# Mutations of a minibinder against a Knr4/Smi1-like protein

An aspartate set in a strand, with a leucine beside it and a glutamate nearby, marks the binding site on the target, a Knr4/Smi1-like domain-containing protein from Alphaproteobacteria. All structures, and all verdicts on whether a mutation helps, harms or preserves binding, are computed rather than measured.

Target sequence: MRFQFDASFEARPLHRAEDVVLDLDSIESALKLLLPTELRDLFEQFGAAIIFDQQVEFLAPHCIFSNEAGRIGLDLIYGPLNGDHGIVRRNEQLSCQLPEWAVAFAEIGGGNMLLIDRRDHGVSVWLHDEVLSSRAVTPIYAGFRDFLDALVRIDAPPLPSIDELGLDLKAMGLTKE

Starting binder, 63 residues: MIYDFDFDDDYDVYYDSDEKEVHFISDRGGGFIIKRHADDYNQAYNFARRFFLRMLYDSDYLR

Modelled complex:
Amino acid sequence: MRFQFDASFEARPLHRAEDVVLDLDSIESALKLLLPTELRDLFEQFGAAIIFDQQVEFLAPHCIFSNEAGRIGLDLIYGPLNGDHGIVRRNEQLSCQLPEWAVAFAEIGGGNMLLIDRRDHGVSVWLHDEVLSSRAVTPIYAGFRDFLDALVRIDAPPLPSIDELGLDLKAMGLTKE
Amino acid sequence: MIYDFDFDDDYDVYYDSDEKEVHFISDRGGGFIIKRHADDYNQAYNFARRFFLRMLYDSDYLR
Repeated sequence: MRFQFDASFEARPLHRAEDVVLDLDSIESALKLLLPTELRDLFEQFGAAIIFDQQVEFLAPHCIFSNEAGRIGLDLIYGPLNGDHGIVRRNEQLSCQLPEWAVAFAEIGGGNMLLIDRRDHGVSVWLHDEVLSSRAVTPIYAGFRDFLDALVRIDAPPLPSIDELGLDLKAMGLTKE
Repeated sequence: MIYDFDFDDDYDVYYDSDEKEVHFISDRGGGFIIKRHADDYNQAYNFARRFFLRMLYDSDYLR
């Protein structure tokens, strides 16, 4: 049974590269992590980091980063490809900052991230500014599927279109050449 | 309170939690300002980050 996000999340790949071959065993070796089944499913479905066109949140009421409703917003989930939002590269960059049991798999804003525990696939919040104490890490879900099942769409205004804003992306220097 | 989102040197992006308004400001392209209501930090950050990432990295959005 393959995991899929609720269609209402409008999940989609960020910066998808054309015709890339995934090597999930190599990813597992590099991370020293047996990927949760659902994360393998997501890597195969999207082939890239995942963003959401809707506001997606999860409950984390014991974490100081949560809002008044006790929720945290999910920014993006890292992808299987080597690049700016690739799970392997990001963990290489963070290796000296993370607990030895941890793999970072998602961003939640403010430079803060979500961690998978290699030992049991538990999910924790990591607050990057709290480098001097174990309080930088707050366990939030006992398993990776529990985390995914906790995701909810929150009503929010849609992103404006480029045409709606009247922007000239070439004049702004925002198109690749 | 003002929460500054340091995404890129070319953009001034922040959330004013007293006014409940996120601002996305640039001088690029003759200058533009985007202002949106946001109930809290999460909503403001999500809007600003999704717009920034889609504007800069997502070829389908840029078309």

Each candidate derives from the parent sequence, the best binder at that point, and its mutations are kept only if it outranks that parent.

1. R28->P in a loop and L53->M in the helix together rank worse. Binder R28 donates a hydrogen bond to the backbone of target M172, which proline cannot do, while L53 only grazes target L14, I51, D75 and L76. The candidate cannot be placed reliably, so its contacts are unknown.

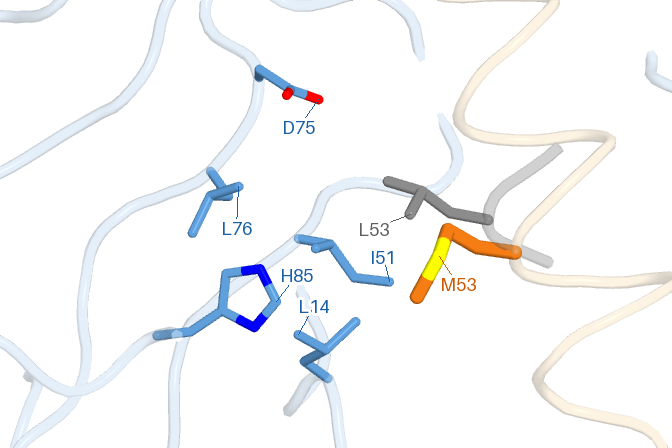
L53->M, with the old side chain gray, the new one orange, and target L14, I51, D75 and L76 blue. Throughout, dashed lines are the polar contacts of just the one model drawn; the text follows the consensus of the predictions, so the two can differ.

2. G31->S in strand 4 and R36->Q in a loop are expected to enhance affinity, and both enter the parent sequence. The new residues only brush target M172 and P157, respectively. The benefit may be indirect: binder Q43 now rests on target P157 and binder L53 on target I51, although binder D58 loses its salt bridge to target R12.

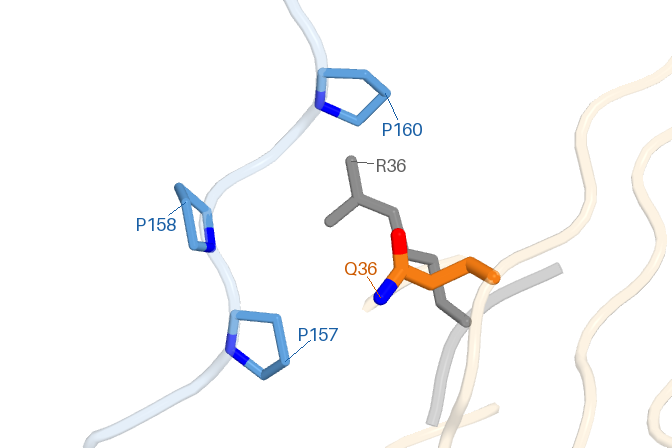
R36->Q beside target P157, P158 and P160.

3. With Y11->L in strand 2 and R50->Y in the helix, the candidate is far inferior by the score and has no dependable pose. Binder R50 lies against target Q54 and L159 and hydrogen-bonds to the D53 backbone, a reach that a rigid ring may not reproduce. Binder Y11 only skims target L174.

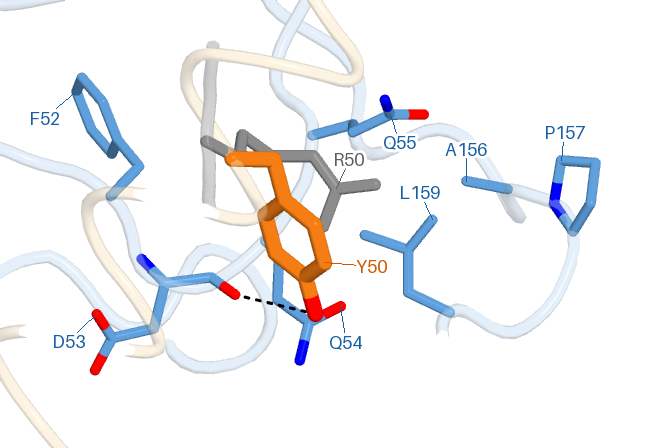
R50->Y with target D53, Q54 and L159.

4. The helix mutations N42->T and R54->F rank far worse. In the parent sequence, binder N42 hydrogen-bonds to target E57, and R54 to the backbone of target P160. The new placement is uncertain, but threonine may be too short for the first bond, and a phenyl ring cannot make the second.

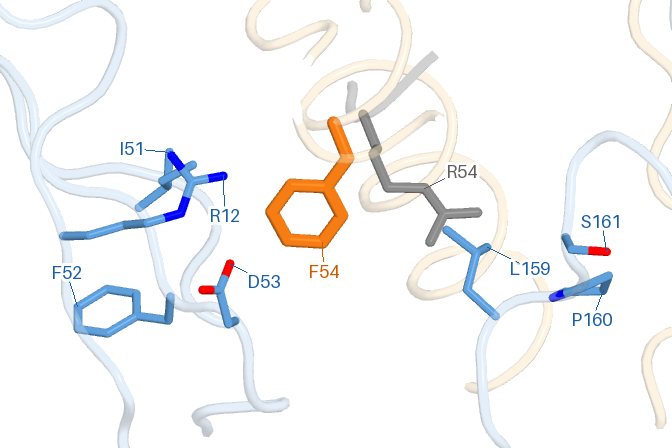
R54->F among target R12, D53, L159 and P160.

5. F51->Y, R54->S and Y57->W, all helical, make binding much less likely by the model, with no clear pose. Binder F51 sits against target P160, I162 and L165, a nonpolar patch that may not tolerate a hydroxyl. Serine also lacks arginine's reach, and tryptophan adds bulk where Y57 meets target L14.

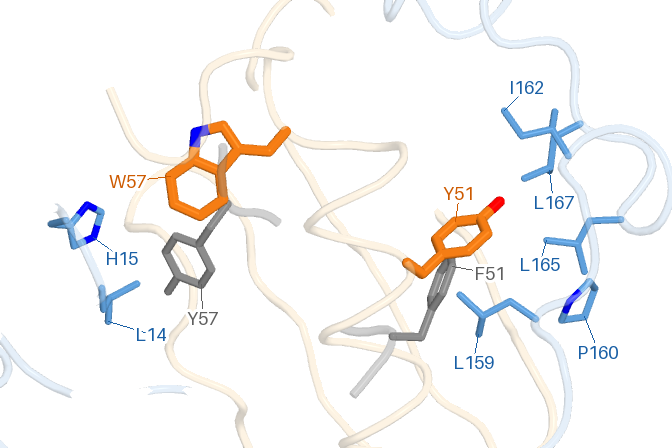
F51->Y and Y57->W with target L14, P160, I162 and L165.

6. F32->L in strand 4 and Q43->D in the helix are expected to reduce affinity sharply. No trustworthy complex emerges. Leucine may cover target L167 and M172 less fully than the ring does, and aspartate would put a charge where Q43 rests on target P157.

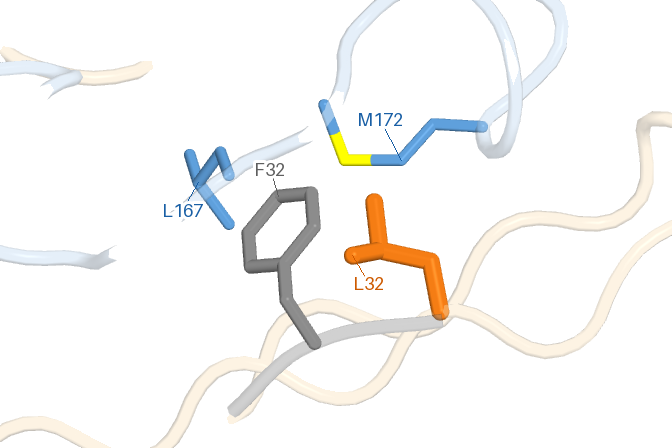
F32->L beside target L167 and M172.

7. Combining F51->Y and R54->L in the helix with L62->E in the tail ranks far worse and leaves the pose unresolved. Binder L62 has no stable contact, so suspicion falls on the added hydroxyl near target I162 and L165, or on losing arginine's bond to target P160.

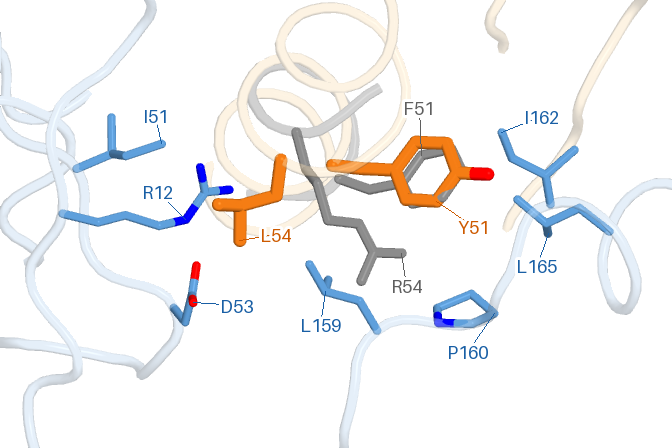
F51->Y and R54->L with target L159, P160, I162 and L165.

8. Y11->Q in strand 2, with the loop mutations Q36->E and Y61->E, is inferior by the score. Of the replaced residues, only Y61 makes substantial contact, lying on target H15 and R16. Losing that ring is a plausible cause, though the new geometry is uncertain.

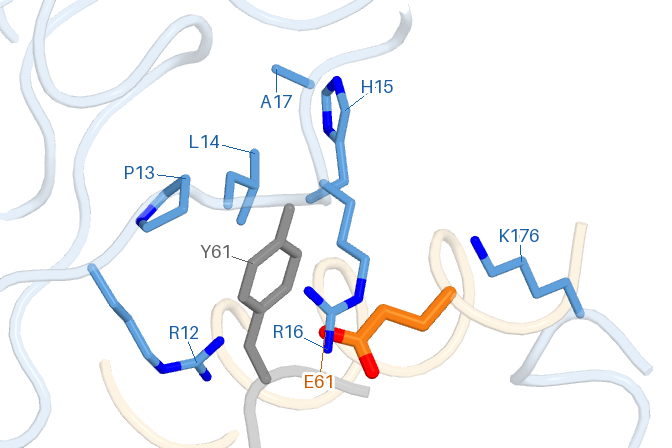
Y61->E near target H15 and R16, with the candidate overlaid on the parent's pose.

9. F32->P in strand 4 and N42->D in the helix rank worse. Proline gives up target L167 and M172, which neighbouring binder I33 takes over, while D42 hardly reaches target N67 and lacks the bond to target E57. Charge repulsion or a distorted strand could contribute.

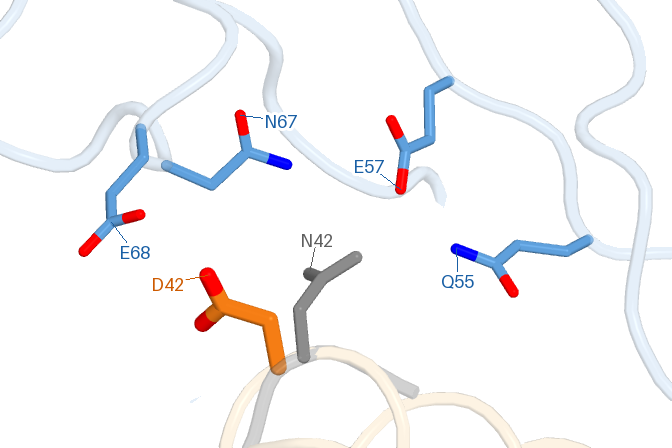
N42->D with target Q55, E57, N67 and E68.

10. By the model, the helix mutations Q43->M and R54->V leave the candidate far less likely to bind, and it finds no convincing position. Methionine might still cover target P157, but valine suits helices poorly and cannot replace arginine's hydrogen bond to target P160.

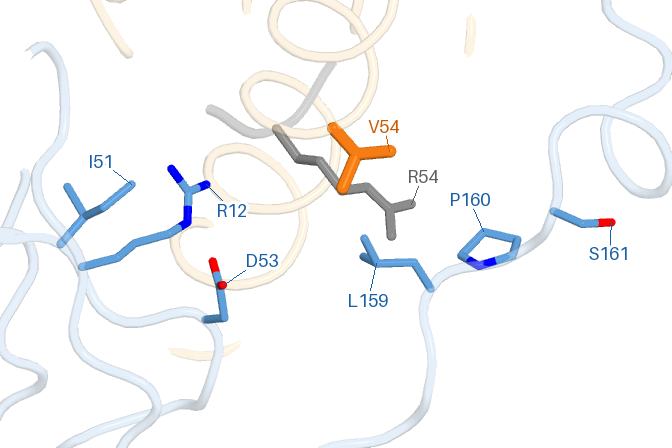
R54->V among target R12, D53, L159 and P160.

11. N46->E in the helix, with Y61->S and R63->K in the tail, ranks far worse. Binder N46 rests on target Q55, near acidic D75, which may repel glutamate. Serine removes the ring lying on target H15 and R16, whereas binder R63 has no lasting partner. Without a reliable pose, any explanation stays tentative.

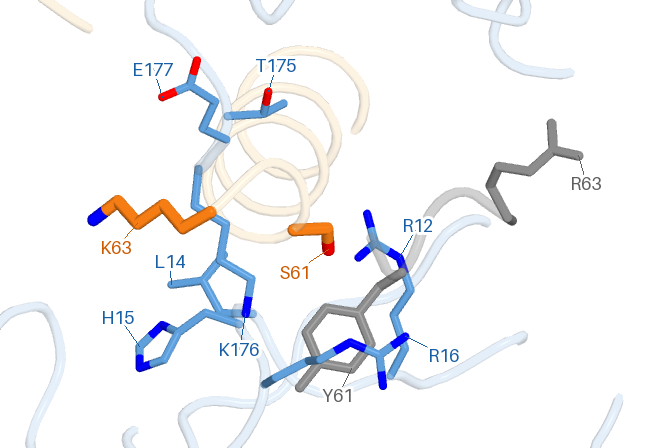
Y61->S and R63->K, overlaid on the parent's pose, with target H15, R16, K176 and E177.

12. F47->Y, R49->K and R54->Q in the helix are expected to reduce affinity greatly, and the placement is doubtful. Binder F47 covers target L159 and P160, where a hydroxyl may be unwelcome. Binder R49 forms salt bridges with target D75 and E107, which lysine may span less well, and Q54 is shorter than arginine and uncharged.

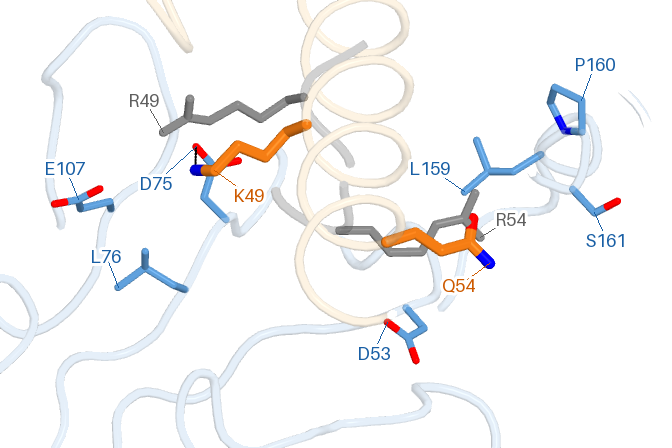
R54->Q and R49->K with target D53, D75, E107 and P160.

13. M55->Y in the helix and S59->P in the following loop are far superior by the score and join the parent sequence. Where M55 touched target L174, tyrosine lies on target I162 and L169 and hydrogen-bonds to the P160 backbone, apparently using both ring and hydroxyl. Binder P59 settles on target H15. The pose shifts: binder D8 and D10 form salt bridges with target K176, and binder Y11 bonds to the backbone of target L174, while R54 releases target P160. Neither mutation can be credited alone.

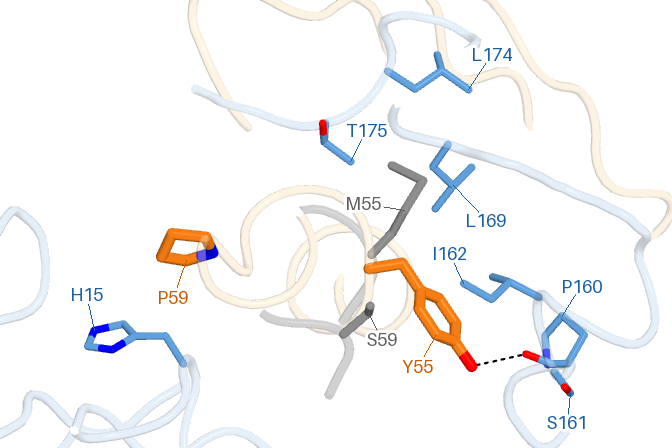
M55->Y and S59->P with target H15, P160, I162 and L169.

14. Y14->F in strand 2 and N46->H in the helix rank worse. Histidine keeps target Q55, reaches G73 and hydrogen-bonds to D75, while binder position 14 has no steady contact either way. However, the binder moves and loses the salt bridges to target K176 and the bond to target L174, which may outweigh the local gain.

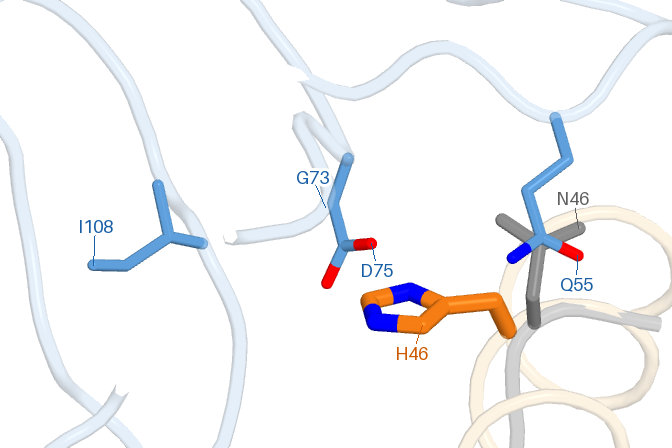
N46->H with target Q55, G73, D75 and I108.

15. R28->M in a loop, with F47->L and Y55->R in the helix, is far inferior by the score. Methionine forfeits hydrogen bonds to the backbone of target G173 and T175, and leucine trades target P160 for P157. Binder R55 keeps none of tyrosine's contacts, and the shifted pose breaks the bridges to target K176. Together these losses probably loosen the hold on the target's C-terminal segment.

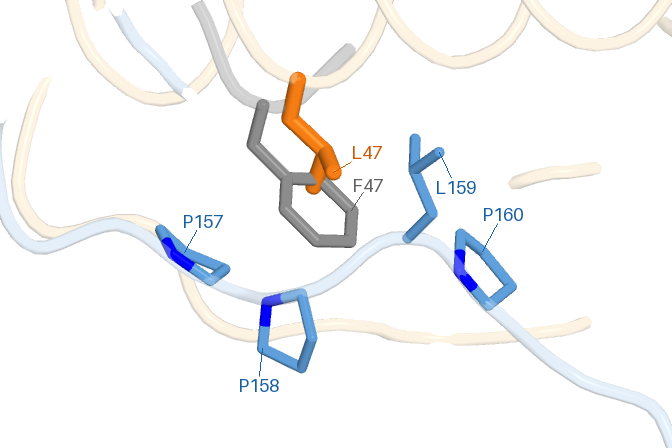
F47->L beside target P157, P158, L159 and P160.

16. H37->P and A38->L in a loop, with N46->H in the helix, rank better and are retained. Leucine reaches target P157, which alanine did not, while P37 only grazes it, as histidine did. Binder H46 leaves target Q55 for G73 and hydrogen-bonds to D75, and binder Y45 switches its bond from target D75 to the G110 backbone. Binder D10 loses its bridge to target K176. Since N46->H also appears in candidate 14, the accompanying mutations probably decide the difference.

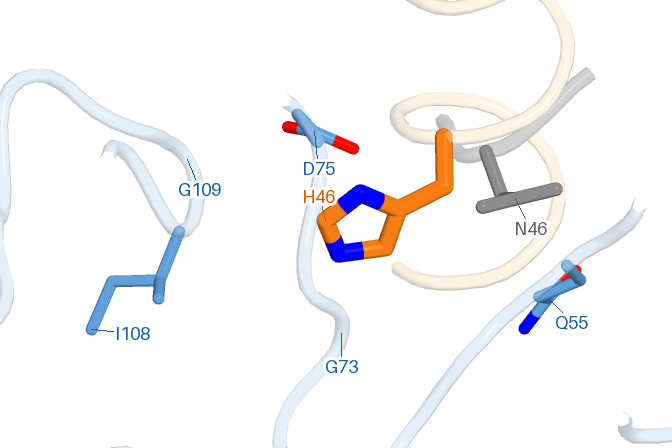
N46->H with target Q55, G73, D75 and G109.

Candidate 16 is the best overall, ranking far better than the start, with a confidently predicted interface. It carries G31->S, R36->Q, H37->P, A38->L, N46->H, M55->Y and S59->P.

Final binder: MIYDFDFDDDYDVYYDSDEKEVHFISDRGGSFIIKQPLDDYNQAYHFARRFFLRYLYDPDYLR

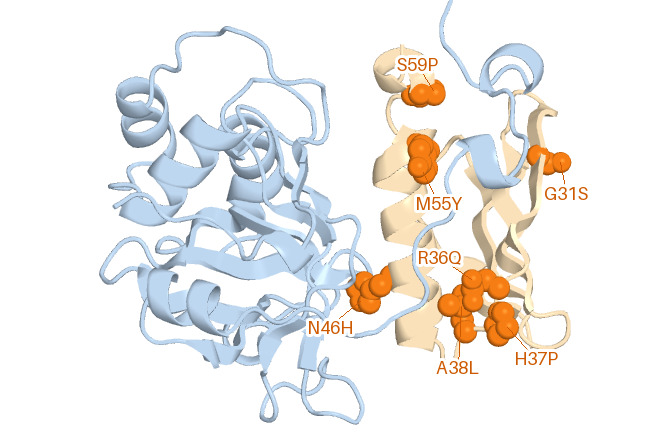
The final complex, with the target pale blue, the binder pale orange and the side chains that differ from the start as orange spheres.

The predictions favor a binder that covers the target's nonpolar C-terminal residues, from P157 to L174, with aromatic and aliphatic side chains: binder F32, I34, L38, F47, F51 and Y55. At the acidic patch they favor hydrogen-bond donors and positive charge, with binder H46 on target D75 and binder R49 paired with target E107. Long, basic side chains also suit binder positions 50 and 54, which end up against target Q54 and D53, respectively. Binder L53 covers target L14, I51 and L76, and the rings of binder Y57 and Y61 lie on target L14 and H15.

The predictions disfavor replacing binder R49, R50 or R54, adding hydroxyls to F47 or F51, removing the rings at 32, 47, 55 or 61, and placing acids at 42, 43 or 46. Because every mutation is tested alongside others, each of these preferences remains an inference.